Nanobody recognition of a MoaD/ThiS family protein

A phenylalanine stands a few residues before the Gly-Gly terminus of the MoaD/ThiS family protein from Anaerotruncus colihominis. Its ring lies in a site made largely of loops, and the binder considered here is a 119-residue nanobody modelled against that site. Every structure and outcome below is computed, so each verdict reflects a prediction and not an experiment.

Target sequence: MGTDCNVTLRASCANQPDELHVYSRQVAKGILLLELLKRLALEEPFVQEFLFNPAEGRLYPYHLLIWKDRMLLPRELDQFIIMQPELELKIVPFVSGG

Starting nanobody: QVQLVESGGGLVQAGGSLRLSCTASGRTSSIILVAWFRQAPGKEREFLATVAWSNGYTYYMDSVKGRFTISRDKGKNTVYLQMDSLKPEDTAVYYCTAVVYDGTLTDYWGQGTQVTVSS

Here is the predicted structure of the unmutated complex.
């Protein structure tokens, strides 16, 4: 029996920063965060359109991915292995209104 | 490519202030943001603050809000971190990082500058 991780993503996008979207998924321990984000983008049209580009494997510009007191850089997405039984992530926009 | 050079680190007494600089060179027109991180010996790298390159919008982690101020001078391709009310636990190597968008997002890092706060 594999050990699963519960991942919660709380996200706002730069185009609609006042709208909070919450996504929860259960995944096998040891998968890459990049793969979870690609899966989420394929399952959730809002994620694919506004938050994460699955073809490039990257957030769209002007979004920060925050875990606890860390900002995850683009390179770190390729290296972040999900091992926590409960993982809470935030995507926050970092632009002011234009 | 983008190259980043940090400066302004050093030894300072607790309660003092220090201003770090990060000067960018190369293809700086594609920079989206510049961020400051720090890493103390034996600890994970910690995100502190970021500034958007185009419009100056800032984001701070709660741990440094009120004590640290990030700013940028686009004309000099330079980002600053003003650190006030320094404490011994602020002792770390401080890094600046640029995130660049040119069809995809790429991050570039400086070599770091040491800050040591003595009690």
């Amino acid at each position: 029996m594999g050990t699963d991780c519960n991942v919660t993503l709380r996200a706002s996008c730069a185009n609609q920063p006042d709208e909070l979207h919450v996504y929860s998924r259960q995944v096998a321990k040891g998968i890459l965060l990049l793969e979870l984000l690609k899966r989420l983008a394929l399952e959730e049209p809002f994620v694919q359109e506004f938050l994460f580009n699955p073809a490039e494997g990257r957030l769209y510009p002007y979004h920060l991915l925050i875990w606890k007191d860390r900002m995850l850089l683009p390179r770190e997405l390729d290296q972040f292995i999900i091992m926590q039984p409960e993982l809470e992530l935030k995507i926050v926009p970092f632009v002011s209104g234009g | 490519q983008v190259q980043l050079v940090e400066s302004g680190g050093g030894l300072v007494q607790a309660g003092g202030s220090l201003r770090l600089s990060c000067t960018a060179s190369g293809r700086t027109s594609s920079i989206i943001l510049v961020a400051w991180f720090r890493q103390a010996p034996g600890k994970e790298r910690e995100f502190l603050a970021t500034v958007a390159w185009s419009n100056g919008y800032t984001y701070y982690m709660d741990s440094v809000k009120g004590r640290f101020t990030i700013s940028r001078d686009k004309g000099k391709n330079t980002v600053y971190l003003q650190m006030d009310s320094l404490k011994p636990e602020d002792t770390a190597v401080y890094y600046c990082t640029a995130v660049v968008y040119d069809g995809t997002l790429t991050d570039y890092w400086g070599q770091g500058t040491q800050v040591t706060v003595s009690s």

Residues are numbered sequentially along each chain, without an antibody numbering scheme. The target's phenylalanine is F94, and at the start it touches I32, L33, A52 and Y57 of the binder. The binder's framework rests against target I66 and the stretch from D69 to L73, while CDR3 reaches the short helix bearing target P74 and R75. Each round makes one or more replacements in the best design so far, called the reference.

The first round makes L105->I in CDR3, and predicted binding weakens relative to the reference. The leucine lies against target P74, whereas the isoleucine variant cannot be placed reliably on the target. Both side chains are equally large and nonpolar, so the earlier branching of isoleucine may fit less well or constrain the loop.

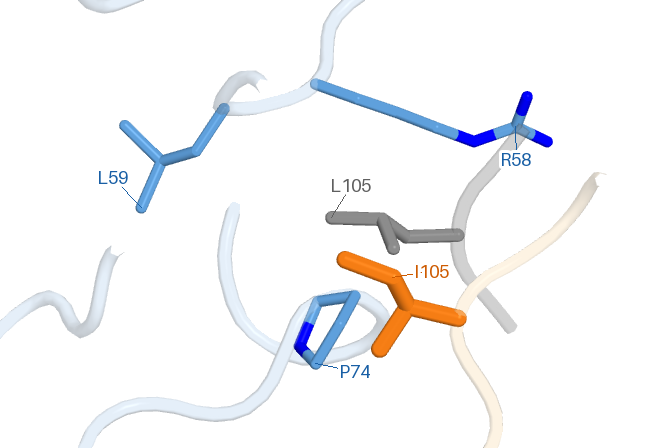
L105->I near target R58, L59 and P74, with the old side chain in gray, the new one in orange and target residues in blue. Here and below, any dashes link polar atoms that lie close in one sampled model; only those that persist from model to model count as bonds in the text.

Following D107->T, the target is expected to be bound worse than by the reference. This CDR3 aspartate touches target L73 and P74 and holds R75 through a salt bridge and hydrogen bonds involving the backbone. The variant's placement is uncertain, but threonine has no charge with which to pair with the arginine, a likely cause of the decline.

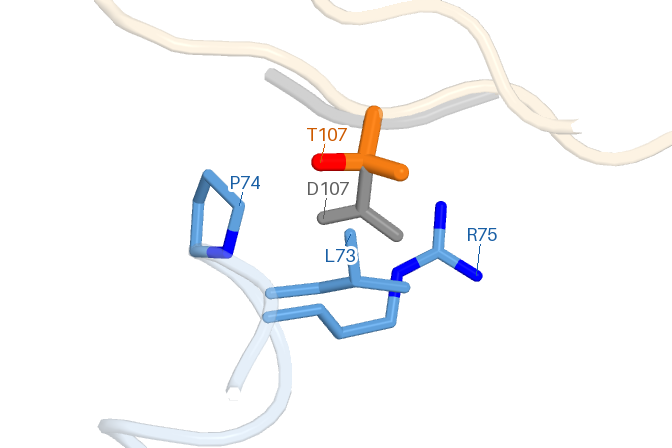
D107->T overlaid on the reference pose, with target L73, P74 and R75.

The S54->W variant looks like a step backward in the model. The CDR2 serine only grazes target Y62, and no dependable arrangement emerges with tryptophan. A large ring may lack room at this edge of the site.

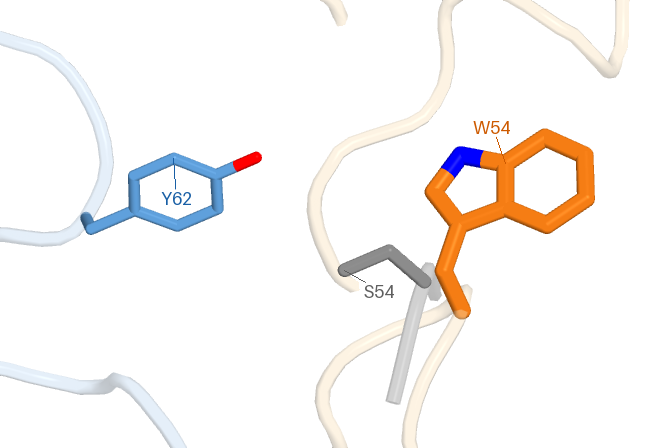
S54->W beside target Y62.

For the L33->D/A52->P/T97->E/L105->M variant, predicted binding deteriorates sharply. In the reference, binder L33 and A52 meet target F94, T97 meets L73, and L105 meets P74. The variant has no well-defined complex. Carboxylates facing nonpolar groups are costly to strip of water, and proline may distort CDR2, but the blame cannot be divided among the replacements.

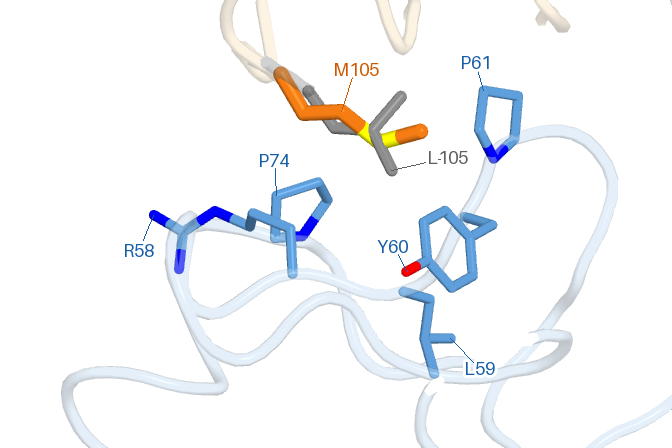
L105->M overlaid on the reference pose, near target R58, P61 and P74.

With A35->D, computed binding is greatly weakened. The CDR1 alanine makes only slight contact with target M71, and the model finds no convincing position for the variant. Aspartate would probably bury a charge beside the methionine or disturb the nanobody's own packing. A light contact does not make a position free to change.

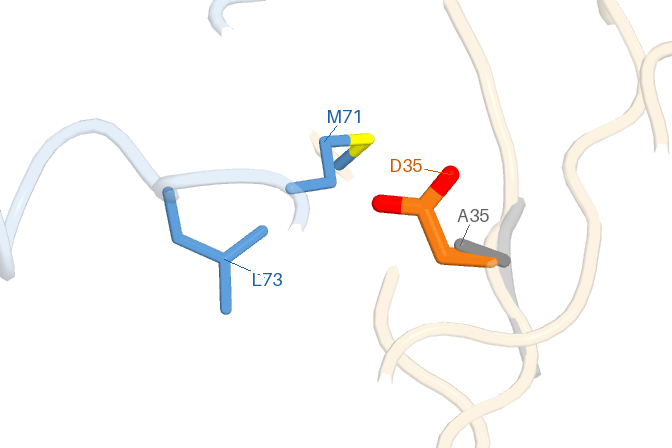
A35->D overlaid on the reference pose, with target M71 and L73.

Following Y57->T/Y101->L/L105->Q/D107->Y, the target is predicted to be bound less well. Binder Y57 covers target F94, V95 and S96, Y101 touches P61, L105 touches P74, and D107 pairs with R75. The variant, whose docking is unresolved, gives up both the ring at 57 and the charge at 107, and either loss could contribute.

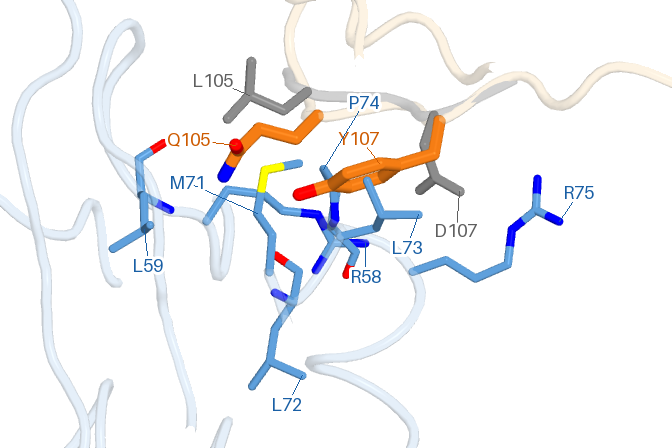
D107->Y and L105->Q overlaid on the reference pose, near target L73, P74 and R75.

The Y101->M variant looks like a large improvement in the model. The tyrosine rests on target P61, whereas the methionine lies against target R58. The interface also shifts elsewhere: binder A52 and N55 reach target Y62, and binder T58 forms a backbone-to-backbone hydrogen bond with target V95. Lost are the contacts of binder I32 with Y62 and F37 with L73, along with the salt bridge from binder E44 to target R70. A slimmer, flexible side chain may allow CDR2 to settle against the target's tail. This variant becomes the reference.

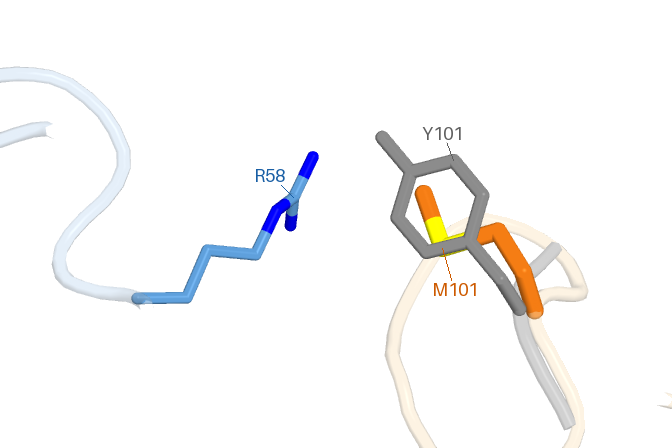
Y101->M beside target R58, with the old binder overlaid on the new pose.

For the Y57->R variant, predicted binding falls steeply. The tyrosine spreads over target F94, V95 and S96, and with arginine the complex is no longer clearly defined. A mobile, charged side chain is probably a poor substitute for an aromatic ring on this uncharged stretch.

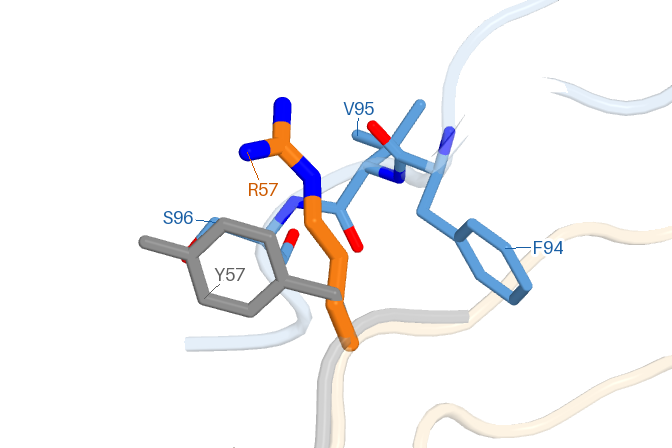
Y57->R overlaid on the reference pose, with target F94, V95 and S96.

The replacement T50->Y leaves computed binding much weaker than that of the reference. The CDR2 threonine sits against target L64 and F94, and the variant yields no trustworthy pose. Tyrosine suits these nonpolar neighbours chemically, so its size is the likelier problem.

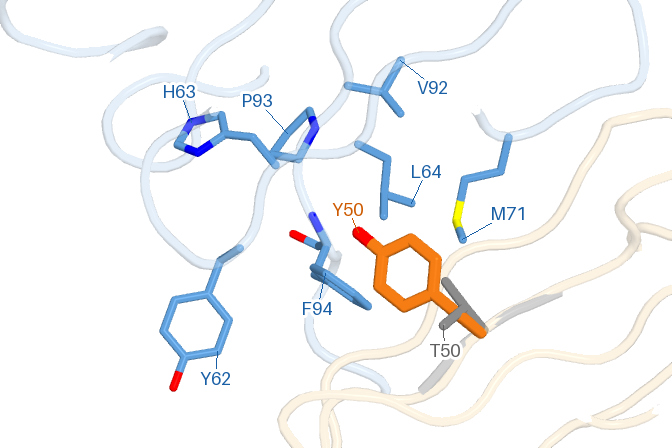
T50->Y overlaid on the reference pose, among target Y62, L64, M71 and F94.

Following T58->W, the target is expected to be bound better. The binder's backbone hydrogen bond to target V95 survives, and the indole adds packing against V95, S96 and G97. The small residues of the tail leave its backbone exposed, which plausibly suits a broad, flat ring. The tryptophan joins M101 in the reference.

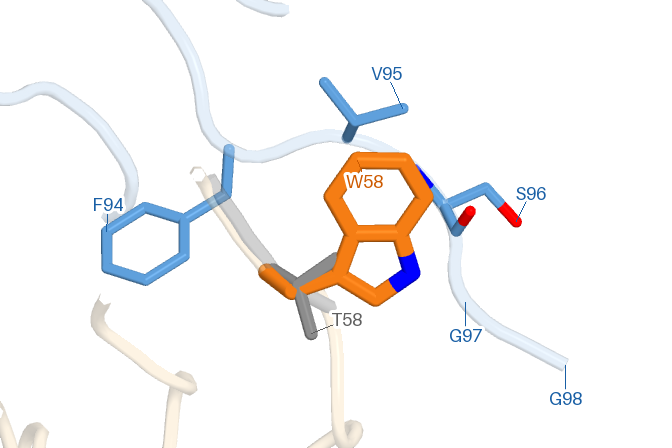
T58->W along the target tail from F94 to G98.

The L33->V/Y57->H/Y59->Q/D107->Y variant looks like a large step backward in the prediction. Binder L33 and Y57 share target F94, Y59 covers L64 and V92, and D107 pairs with R75. No reliable geometry is available for the variant. It trims nonpolar surface and removes a salt bridge together, so no single cause can be assigned.

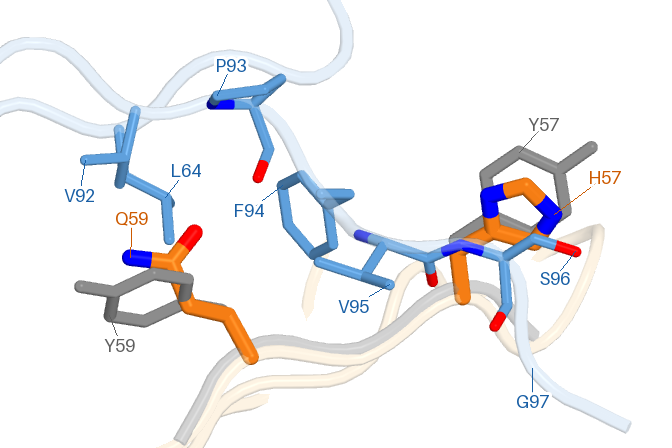
Y59->Q and Y57->H overlaid on the reference pose, near target L64, V92, F94 and S96.

For the Y57->F variant, predicted binding persists about unchanged. Phenylalanine touches target F94, V95 and S96 just as tyrosine does, which suggests that the ring does the work and the hydroxyl is dispensable. The reference keeps its tyrosine.

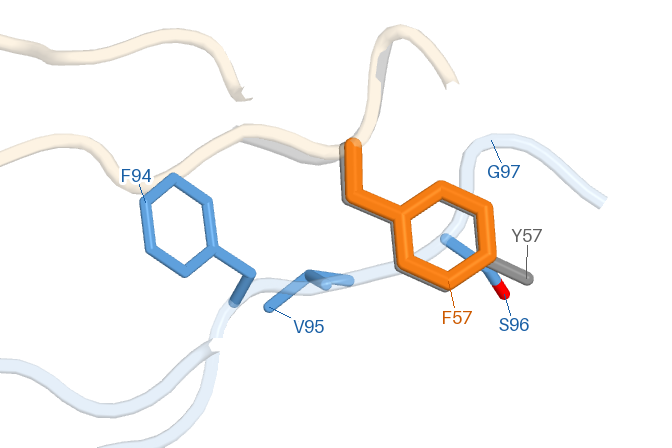
Y57->F beside target F94, V95, S96 and G97.

With L33->M/A52->R/G56->N/Y57->F, computed binding improves on the reference. Binder M33 keeps the contact with target F94 and extends to L64 and M71. R52 lies against target Y62 and F94, as the alanine does. N56 hydrogen-bonds to the backbone of target G97, where the glycine has no lasting contact, and F57 adds target Y62 to its neighbours. Binder N55 trades packing on Y62 for a hydrogen bond, while S54 loses its bond to Y62 and W58 leaves S96. Fuller packing and a firmer hold on the tail may explain the gain, but no replacement can be credited alone, and phenylalanine by itself is neutral. All four enter the reference.

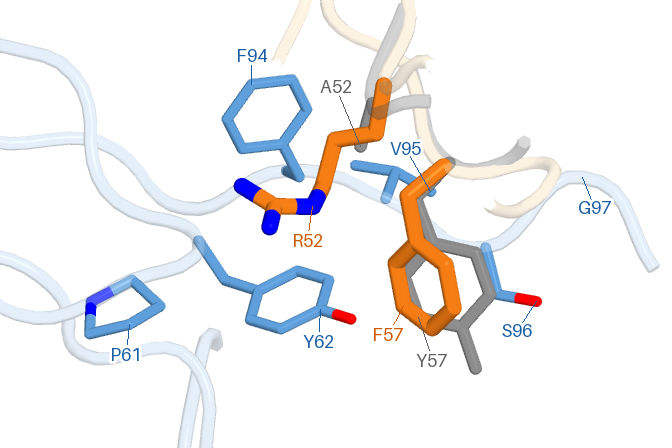
Y57->F and A52->R near target Y62, F94, V95 and S96.

Following M33->L/F57->D/W58->T/M101->D, the target is predicted to be bound far worse. Binder L33 retains only target F94, D57 loses Y62, and T58 keeps the backbone bond to V95 but exchanges packing on V95 and G97 for G98. The hydrogen bonds from binder N55 to Y62 and N56 to G97 disappear. D101 does form a salt bridge with target R58, yet the new ion pair evidently does not rescue this combination.

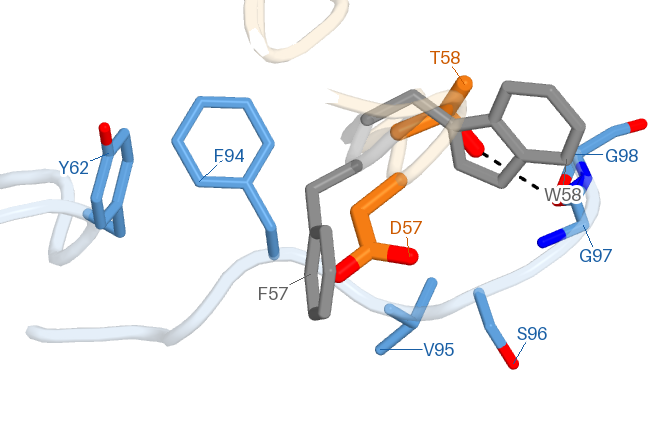
F57->D and W58->T near target Y62 and the tail from F94 to G98.

The R52->A/F57->D/W58->T/L105->Q variant looks like a step backward in the model. Binder A52 still meets target Y62 and F94, but D57 loses Y62, T58 keeps only its backbone bond to V95, and Q105 lets go of the leucine's partners, R58 and P74. Binder N55 loses its bond to Y62, and N56 part of its hold on G97. New hydrogen bonds, from binder S54 to target Y62 and from the backbone of V100 and M101 to target R58, do not appear to offset the thinner packing.

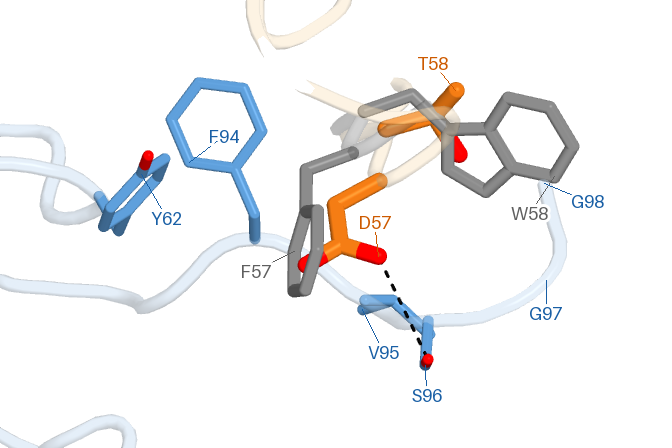
F57->D and W58->T with target Y62, F94, V95, S96 and G97.

For the N55->M/N56->H/F57->I/Y59->L variant, predicted binding deteriorates markedly. In the reference, the two asparagines bond to target Y62 and G97, F57 spans Y62 and the tail, and Y59 covers L64 and V92. The model cannot seat the variant with any assurance. Polar contacts and aromatic rings change together, so their separate costs remain unknown.

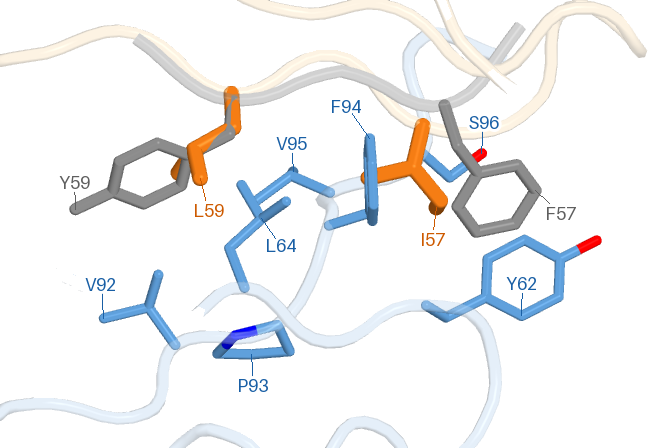
Y59->L and F57->I overlaid on the reference pose, near target Y62, L64, V92 and F94.

The best design overall therefore carries L33->M/A52->R/G56->N/Y57->F/T58->W/Y101->M. Its predicted binding is far better than that of the starting nanobody, and its interface is modelled with confidence.

Final nanobody: QVQLVESGGGLVQAGGSLRLSCTASGRTSSIIMVAWFRQAPGKEREFLATVRWSNNFWYYMDSVKGRFTISRDKGKNTVYLQMDSLKPEDTAVYYCTAVVMDGTLTDYWGQGTQVTVSS

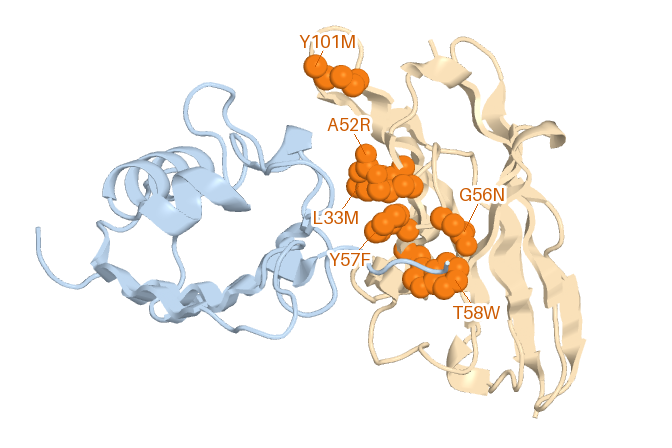
The final complex, with the target in pale blue, the binder in pale orange and the side chains that differ from the start as orange spheres.

The predictions favor a binder that surrounds target F94 and its neighbours L64 and Y62, then follows the tail to G97. At binder position 57 they favor an aromatic ring, either tyrosine or phenylalanine, and at 58 a tryptophan lying along the tail above a backbone bond to target V95. Binder Y59 covers target L64 and V92, and N55 supplies a hydrogen bond to Y62. M33, R52 and N56 are supported only as part of a group. In CDR3, the predictions favor flexible methionine at 101 beside target R58, leucine at 105 on P74, and aspartate at 107 opposite R75. Framework F47 and W109 remain against the target's M71 and L73, though they are untested.

The predictions disfavor large rings at binder positions 50 and 54, aspartate at 35, arginine at 57, isoleucine at 105, and loss of the charge at 107. Combinations that give up nonpolar packing also fare poorly in the model, even when they gain a salt bridge or new hydrogen bonds.